The starting design is a nanobody (VHH) of 121 residues, modelled against a largely helical surface of BetI, an archaeal HTH-type transcriptional regulator. All structures and outcomes described here are computed predictions, and none has been tested by experiment.

The target sequence is: MPKVLPEYKEEAKKRIIAAGVEVMSEKGYSQTTMEDIAANLGVSKGALYLYFKSKEDLIVESAKNMQSHLSQLRRMQVDASPERSPLDVWIEIMDNFLPFDPKINALYFELVAITERNPEINKISAKNLGEEIEMIEHEIASQQQKGQICTDADPRTIAVAMISIFNGLRLMNVLGVDRNEIRKRWIEMGQIMLGIKD

The starting binder sequence is: DVQLVESGGGLVQPGGSLRLSCAASGFTSSNNNVGWFRQAPGKEREFIGTILDPFYGPWYAVSEKGRFTISRDNSKNTLYLQMNSLRPEDTAVYYCARTSSEDRKNEKLYWGQGTLVTVSS

Predicted complex (target, then binder):
């Protein structure tokens, strides 16, 4: 009786999103068409529209999926392993999360730049940022209370600074700064902000 | 009602290998992360790693030191943990856990029963 299994449909959406991000990272968001994405997948444009109404819809869905996975990961890292070194968590983020692909990072900044003129992308981006700030803020406050870090700075200030530094390092990756230099600076900034000496 | 069942534990000698399985039943979603954890006697539960999504690949805790590999078989709704070069300090009860996709703000981890791995001569 099932016409399309939910898992099958979600797998198709993920493949379409992956193709879309690949094409956009090469051509830029503005220059990419739904036809380009369909061609990359070897499917008709009509087949693509069964899943997404526009490239904007594709990006919004991609942003929702990314945030869901990161939120779930953070719960596993933090709530289930409370005795982990805060600096190890800080390093783990850099070592696992960032692929250090300048094309992907450039696409990220292009999408940020258009949010003022794109209400759907703006809405999901603002929501995701707010959730990330809250998650990090909560974790920093908990680590301060447990004495795991040696700073009494406002946890929200630390959360905003962490996100700002990460995005600044992403920009440096786009501009050709070496991966090892970026990783080194990330670790050193974590030590400073969390009050941890080497 | 979500159930996770770990299997594959047992007694193994140092330097040996073991593959653990985590089968999920009663709940299937490609958006739910399933992760591996362990708890050695008298110690806190330790995160080992997870697979975020087939597109993003696995995420490992820094402490795992590259001896463990996580993979997933979506057709069987099963997560695997391949452990190589085992050491006595790897002796622990190994658990898998997942989140609920239904309420992201109040997400709780759903734990399996665990499978014991003993690394001893």
């Amino acid at each position: 009786m099932p016409k399309v299994l939910p898992e099958y449909k979600e797998e198709a959406k993920k493949r379409i999103i992956a193709a879309g991000v690949e094409v956009m990272s090469e051509k830029g968001y503005s220059q990419t068409t739904m036809e380009d994405i369909a061609a990359n997948l070897g499917v008709s444009k009509g087949a693509l529209y069964l899943y997404f109404k526009s490239k904007e819809d594709l990006i919004v869905e991609s942003a929702k999926n990314m945030q869901s996975h990161l939120s779930q990961l953070r719960r596993m890292q933090v709530d289930a392993s409370p005795e982990r070194s805060p600096l190890d968590v800080w390093i783990e983020i850099m070592d696992n999360f960032l692929p250090f692909d300048p094309k992907i990072n450039a696409l990220y900044f292009e999408l940020v730049a258009i949010t003022e003129r794109n209400p759907e992308i703006n809405k999901i981006s603002a929501k995701n940022l707010g959730e990330e700030i809250e998650m990090i803020e909560h974790e920093i406050a908990s680590q301060q209370q447990k004495g795991q870090i040696c700073t009494d700075a406002d946890p929200r200030t630390i959360a905003v600074a962490m996100i700002s530094i990460f995005n600044g390092l992403r920009l440096m990756n786009v501009l050709g700064v070496d991966r090892n230099e970026i990783r080194k600076r990330w670790i050193e900034m974590g030590q400073i902000m969390l009050g941890i000496k080497d | 009602d979500v159930q996770l069942v770990e299997s594959g534990g047992g007694l193994v000698q140092p330097g040996g290998s073991l593959r653990l399985s985590c089968a999920a039943s009663g709940f299937t979603s490609s958006n739910n992360n399933v992760g591996w954890f362990r708890q050695a006697p008298g110690k806190e539960r330790e995160f080992i790693g997870t697979i975020l999504d087939p597109f993003y690949g696995p995420w490992y805790a820094v402490s795992e030191k590259g001896r463990f590999t996580i993979s997933r078989d979506n057709s069987k709704n099963t997560l695997y943990l391949q452990m190589n070069s085992l050491r006595p300090e790897d002796t622990a009860v190994y658990y898998c856990a997942r989140t609920s996709s239904e309420d992201r703000k109040n997400e709780k981890l759903y734990w399996g029963q665990g499978t014991l791995v003993t690394v001893s001569s």

Residues are numbered sequentially along each chain, without an antibody numbering scheme. The binder lies across the target helix that carries His69, Gln72, Leu73, Arg75 and Met76. Its Asn31 and Asn33, in CDR1, and Thr99, in CDR3, all form hydrogen bonds with target Gln72. In CDR2, Leu52 rests on target Leu73, while Trp59 reaches from that leucine to target Glu92, Ile93, Asn96 and Phe97. The framework also takes part, with Phe37 and Phe47 covering target Met76. Each mutant is compared with the best design so far, called the reference, which at first is the starting design.

The first mutant has tyrosine in place of Asn33, and alanine in place of both Pro58 in CDR2 and Lys108 in CDR3. It is predicted to destabilize the complex severely. In the reference, Asn33 hydrogen-bonds to the backbone of target His69 and lies against Gln72, whereas Pro58 only grazes the target and Lys108 has no steady partner. A tyrosine ring may be too large so close to the helix, but the mutant cannot be placed reliably, and the cause remains open.

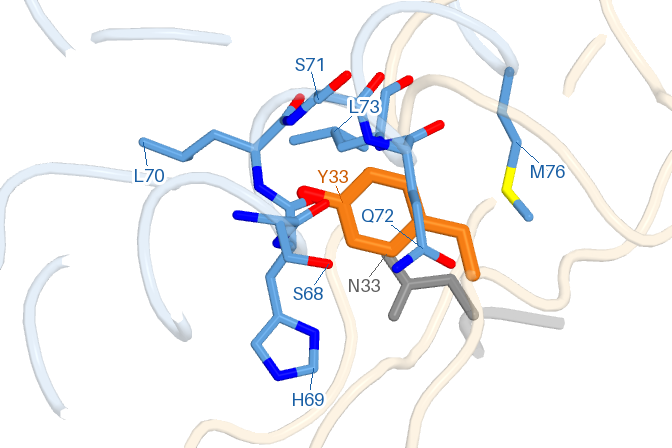
Tyrosine (new, orange) in place of Asn33 (old, gray), overlaid on the reference pose, with target residues in blue, including His69, Gln72 and Leu73. The close-ups each come from a single predicted structure, whose polar contacts are dashed; the description keeps to bonds found in a majority of the models.

With serine in place of both Asn31 and Thr99, binding is predicted to be impaired. Both original residues hydrogen-bond to target Gln72, Asn31 through its backbone, and Thr99 also packs against it. The serines make only glancing contact there. A looser hold on this glutamine is a plausible cause, though the two substitutions cannot be separated.

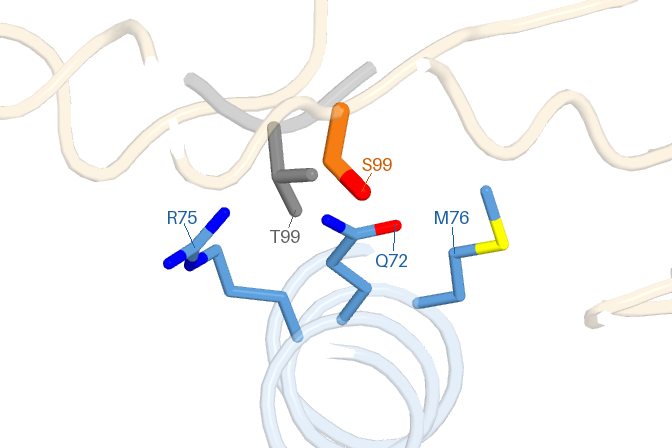
Serine in place of Thr99, beside target Gln72, Arg75 and Met76.

Leucine in place of Phe55 in CDR2, together with isoleucine in place of Thr99, leaves predicted binding about the same. Leu55 reaches target Ala18, whereas the phenylalanine has no steady contact. Ile99 gives up the threonine's hydrogen bond but packs more widely, on target Gln72, Arg75 and Met76. Binder Asn31 and Asn33 meanwhile lose their backbone hydrogen bonds to that glutamine, so gains and losses may cancel.

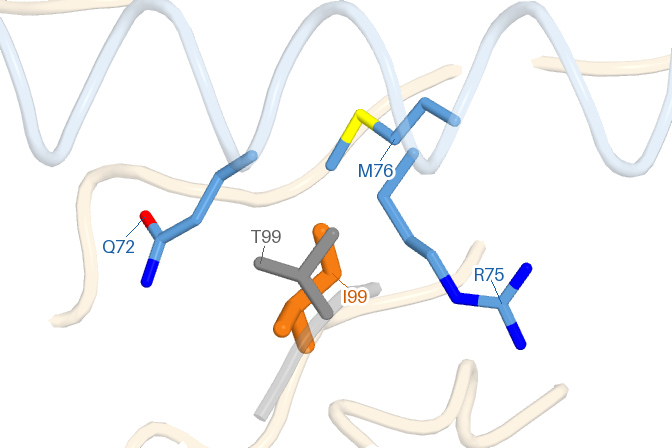
Isoleucine in place of Thr99, with target Gln72, Arg75 and Met76.

Aspartate in place of Pro58 and serine in place of Ala97 in CDR3 are predicted to impair binding greatly. The original residues merely brush target Asn96 and Met76, respectively, and the mutant has no dependable pose, so contacts do not explain the result. Proline restricts the backbone, and its removal could alter the shape of CDR2 beside Trp59.

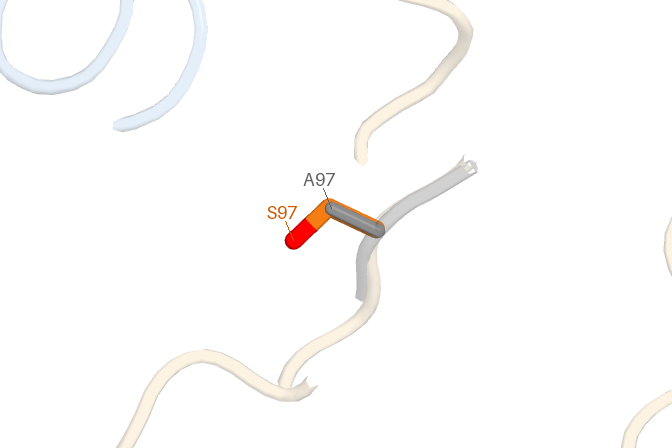
Serine in place of Ala97, overlaid on the reference pose, with no target residue near enough to show.

The next mutant carries lysine in place of Ser30 in CDR1 and methionine in place of Trp59, and is predicted to destabilize the complex. Its position on the target is uncertain. In the reference, the broad indole of Trp59 packs between target Leu73 and the helix bearing Ile93 and Phe97, and hydrogen-bonds to Glu92. Methionine is unlikely to do both jobs. The new lysine may also contribute, since it puts a positive charge where the Ser30 backbone bonds to target Lys14.

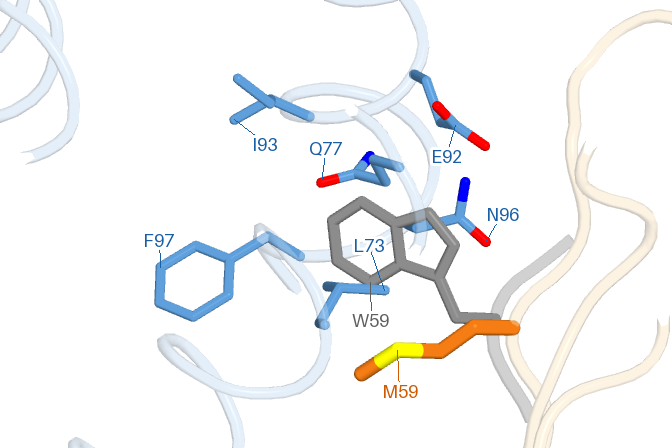
Methionine in place of Trp59, overlaid on the reference pose among target Leu73, Gln77, Glu92, Ile93, Asn96 and Phe97.

Proline in place of both Ser30 and CDR2 Asp53, with glutamine in place of CDR3 Arg104, makes no appreciable difference to predicted stability. Position 30 trades its backbone hydrogen bond to target Lys14 for packing on Glu10, and Pro53 rests on target His69 as the aspartate does. Gln104 skims the surface, while the arginine has no steady contact in this reference. These positions appear fairly tolerant here.

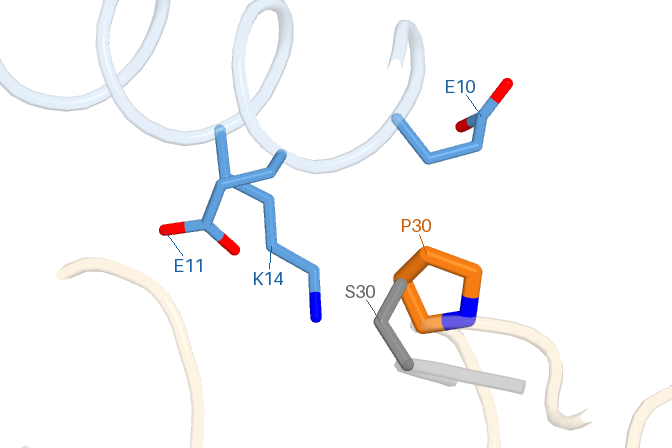
Proline in place of Ser30, near target Glu10, Glu11 and Lys14.

Valine in place of Thr99, on its own, is predicted to improve binding. Valine has nearly the shape of threonine, with a methyl group where the hydroxyl was. The hydrogen bond to target Gln72 disappears, but packing extends from Gln72 to Arg75 and Met76, and binder Glu107 gains a hydrogen bond to target Ser71. The methionine and the aliphatic parts of its polar neighbours seem to offer a surface better suited to a nonpolar group. This mutant becomes the reference.

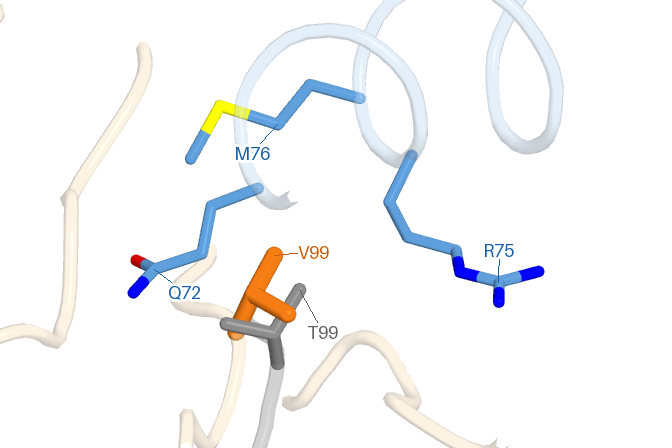
Valine in place of Thr99, facing target Gln72, Arg75 and Met76.

A mutant with valine in place of Leu52, lysine in place of Arg104 and asparagine in place of Lys105 is predicted to impair binding. In the new reference, Arg104 forms a salt bridge with target Glu131, although it also lies near the like charge of Lys127. Lys104 keeps neither contact, and position 105 has no steady partner before or after. Val52 still touches target His69. Elsewhere, binder Glu107 loses its bond to target Ser71, and binder Glu44 approaches target Glu83. These polar changes could account for the decline.

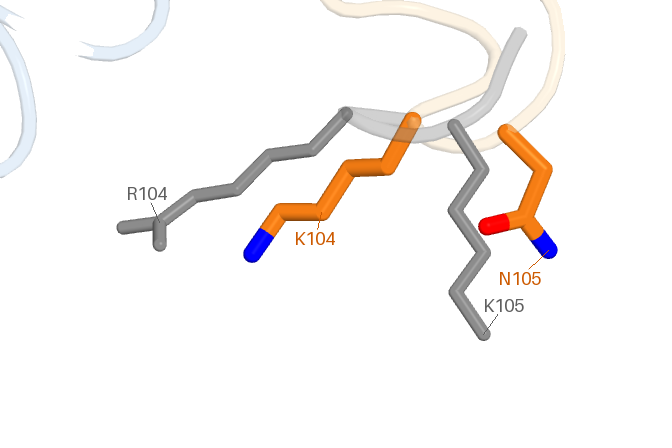
Lysine in place of Arg104 and asparagine in place of Lys105, with the reference binder overlaid on the new pose and no target residue in range.

Phenylalanine in place of Tyr56 in CDR2, combined with serine in place of Glu107 in CDR3, is predicted to stabilize the complex. Without its hydroxyl, the ring keeps target Met66 and Phe97 and adds Leu70, a nonpolar setting that should suit phenylalanine. Glu107 bonds to target Ser71 and, through its backbone, to Arg75, whereas Ser107 hydrogen-bonds to that arginine alone. Binder Phe55 also shifts from target Val21 toward Ser62 and Asn65. Either substitution may supply the gain, and both join Val99 in the reference.

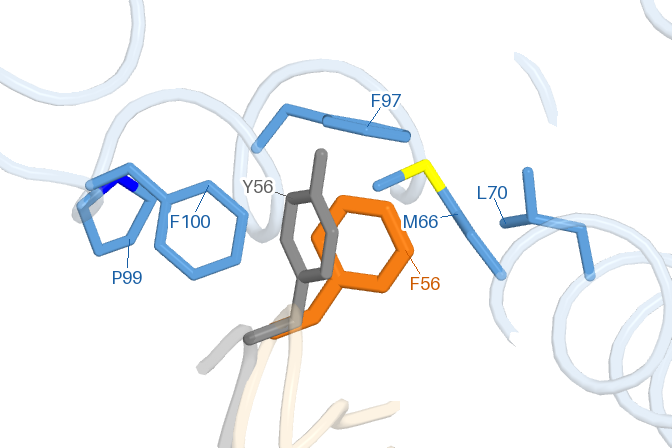
Phenylalanine in place of Tyr56, with target Met66, Leu70, Phe97, Pro99 and Phe100.

Tyrosine in place of Asn31, leucine in place of Asn32 and arginine in place of Pro58 bring a large predicted loss of stability. Tyr31 packs on target Lys14 and His69 but lacks the asparagine's hydrogen bonds to Asn65 and Gln72. Positions 32 and 58 have little contact in either design. In CDR2, Leu52 and Asp53 both lose their hold on target His69, which suggests that the disturbance spreads beyond the substituted residues.

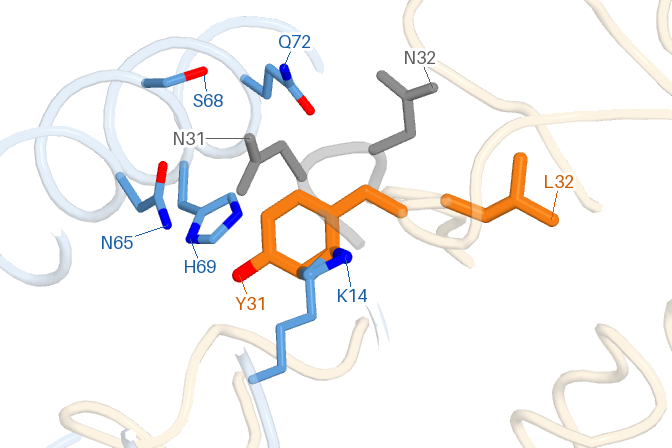
Tyrosine in place of Asn31 and leucine in place of Asn32, near target Lys14, Asn65, Ser68, His69 and Gln72.

Leucine in place of Asn33, alone, is predicted to be roughly neutral. The side-chain hydrogen bond to the backbone of target His69 is lost, but leucine still packs on His69 and Gln72, reaches Leu73, and keeps the backbone bond to Gln72. Nonpolar contact from a residue of similar size apparently compensates for the polar one. The reference keeps its asparagine.

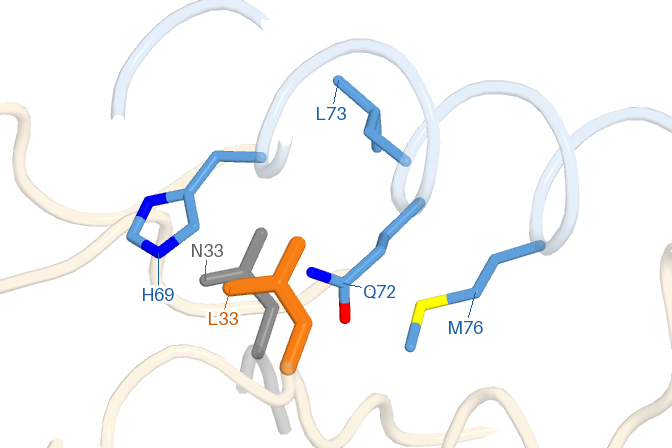
Leucine in place of Asn33, against target His69, Gln72, Leu73 and Met76.

Leucine in place of Asn32, paired with arginine in place of Ser107, is predicted to impair binding. Arg107 gains a salt bridge to target Asp79 but packs against Arg75, to which the serine forms a hydrogen bond. Leu32 loses a faint contact with target Gln72, and binder Asp53 loses its backbone bond to target His69. The responsible substitution is unclear, but a new salt bridge evidently does not guarantee a better prediction.

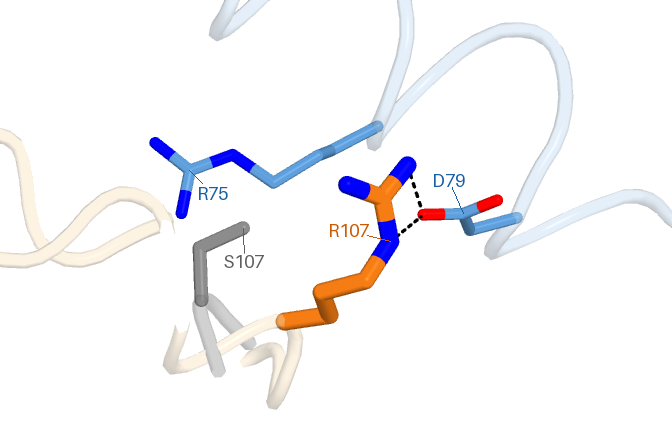
Arginine in place of Ser107, with target Arg75 and Asp79.

Another mutant combines leucine in place of Asn33 with serine in place of Asp53 and arginine in place of Pro54. Together they are predicted to improve binding. Leu33 retains packing on target His69 and Gln72. Ser53 has only slight contact, and the backbone hydrogen bond to target His69 passes from position 53 to binder Leu52. Arg54 packs on target Arg15 and Ala18, despite the like charge, where the proline lies on Lys14 and Ala18. Binder Phe55 moves onto target Ala18 and Val21. Since Leu33 alone is neutral, the gain probably involves a resettling of CDR2. All three substitutions pass into the reference.

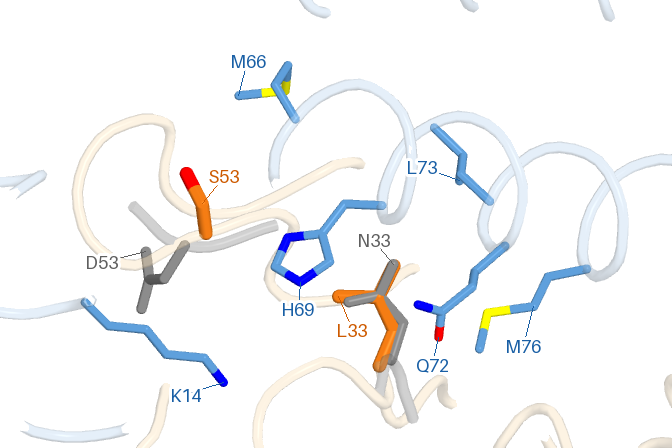
Leucine in place of Asn33 and serine in place of Asp53, with target residues including Met66, His69, Gln72 and Leu73.

With lysine in place of Arg104 as the only substitution, predicted binding is essentially unchanged. This time the lysine preserves the salt bridge to target Glu131, and it adds a backbone hydrogen bond to Arg75. Either positive side chain seems adequate in this setting, and the arginine is retained.

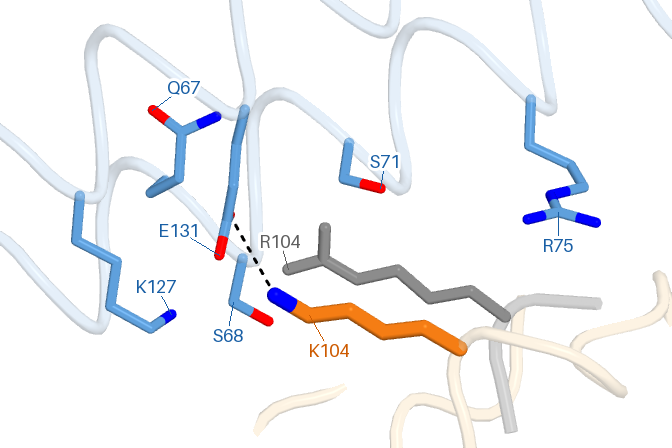
Lysine in place of Arg104, with target residues including Arg75, Lys127 and Glu131.

Glutamate in place of Leu33 and alanine in place of Arg104 are predicted to destabilize the complex greatly. Glu33 keeps the leucine's contacts and adds a hydrogen bond to target His69. Ala104 makes a backbone bond to target Arg75 but cannot pair with Glu131. The cost may come from shielding a carboxylate from water, from losing the salt bridge, or from both.

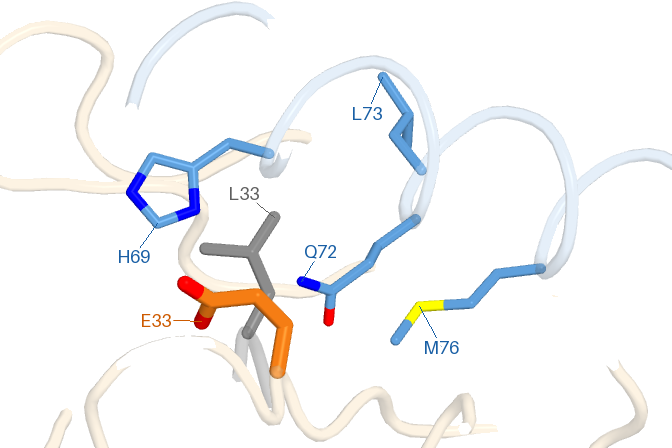
Glutamate in place of Leu33, beside target His69, Gln72, Leu73 and Met76.

For glutamate in place of Ser30 with glycine in place of Ser53, the prediction is sharply impaired binding. Glu30 keeps the backbone bond to target Lys14 but loses the serine's packing on Glu10 and Lys14. Gly53 has no steady contact, and binder Phe55 leaves target Ile104. These changes look small for such an effect. Glycine may loosen CDR2, and the glutamate may be repelled by nearby acidic residues of the target.

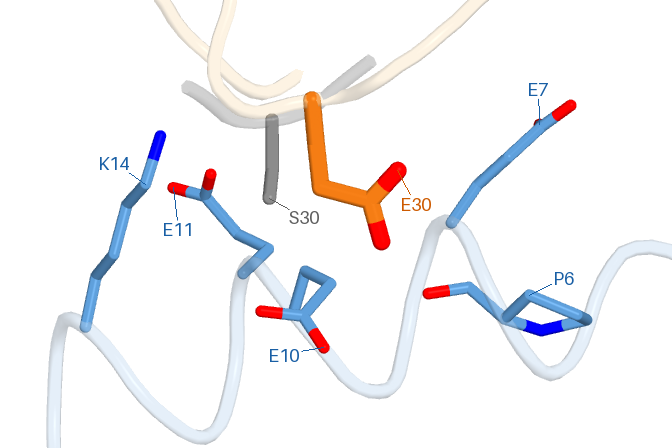
Glutamate in place of Ser30, near target Pro6, Glu7, Glu10, Glu11 and Lys14.

Aspartate in place of Ser30 leaves the predicted stability much as it is, and the reference stands. The serine's contacts with target Glu10 and Lys14 vanish without replacement, so they probably contribute little. Tolerance of this acid also points toward Gly53 as the liability in the preceding mutant, although aspartate and glutamate differ in reach.

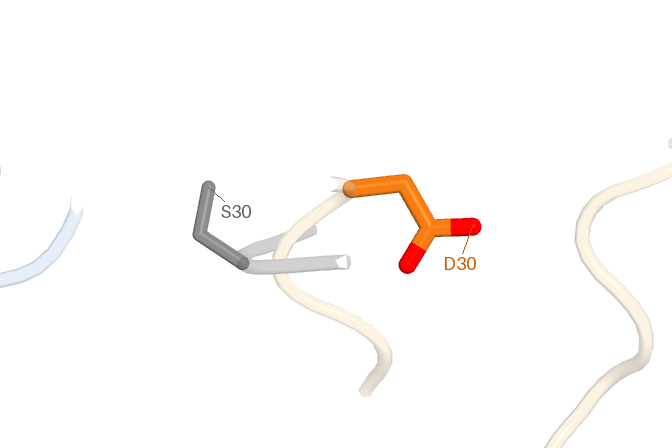
Aspartate in place of Ser30, with the reference binder overlaid on the new pose and no target residue close enough to draw.

Threonine in place of Leu52, with glutamate in place of Arg104, is predicted to impair binding severely. In this reference, Leu52 packs on target Met66, His69, Leu70 and Leu73, and its backbone bonds to His69. The shorter, more polar threonine holds none of these. Glu104 only grazes target Ser71 and reverses the charge that pairs with Glu131. Binder Arg54 also leaves target Arg15 and Ala18. Two separate anchors seem to be lost at once, and their shares are unknown.

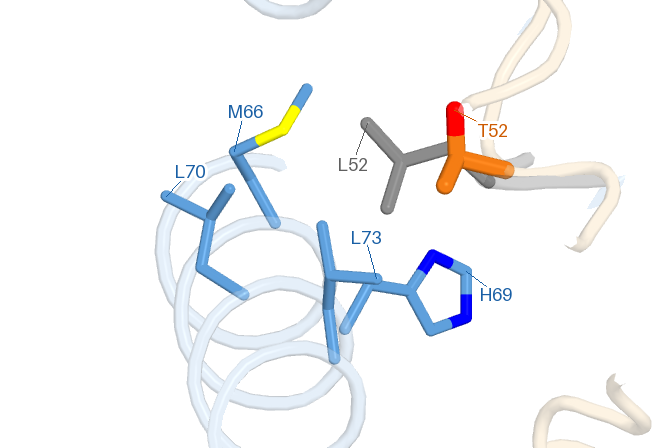
Threonine in place of Leu52, with target Met66, His69, Leu70 and Leu73.

The best design overall is therefore the reference carrying Leu33, Ser53, Arg54, Phe56, Val99 and Ser107. It is predicted to bind far better than the starting design, and its interface is modelled with confidence.

Its sequence is: DVQLVESGGGLVQPGGSLRLSCAASGFTSSNNLVGWFRQAPGKEREFIGTILSRFFGPWYAVSEKGRFTISRDNSKNTLYLQMNSLRPEDTAVYYCARVSSEDRKNSKLYWGQGTLVTVSS

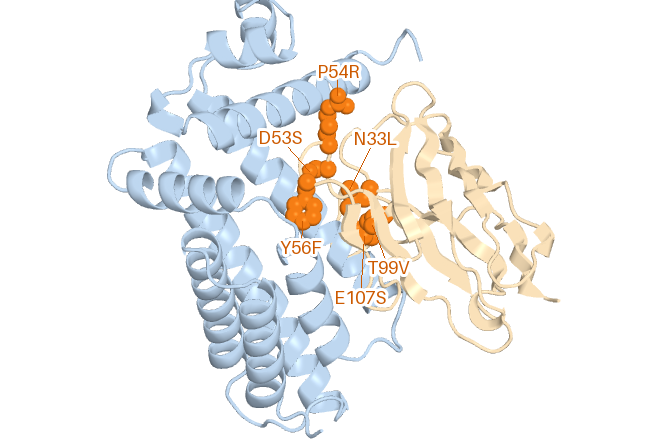
The whole final complex, with the target in pale blue, the binder in pale orange and the side chains that differ from the start as orange spheres.

The predictions favor a binder that covers the target helix from Met66 to Ala80 with nonpolar side chains, while backbone groups at binder positions 31, 33 and 52 hydrogen-bond to target Gln72 and His69. Binder Phe37, Phe47, Leu52 and Val99 supply much of that cover, although the framework residues are never varied. The clearest preference is for a compact nonpolar residue at 99, the only gain traced to a single substitution. Position 33 accepts a medium-sized, uncharged side chain. Aromatic residues extend the interface, with Trp59 against target Glu92 and Ile93, Phe56 against target Phe97 and Phe100, and Phe55 against target Ala18 and Val21. In CDR3, the favored designs place a positive residue at 104 opposite target Glu131 and a small one at 107 beside target Arg75.

The evidence on what to avoid comes from combined substitutions and is less certain. The predictions disfavor mutants with tyrosine or glutamate at binder position 33, a shorter side chain at 52, glycine at 53, or alanine or glutamate at 104. They also favor keeping Asn31, Asn32 and Trp59, along with Pro58, which has almost no contact with the target, yet whose replacement always accompanies a large predicted loss of binding.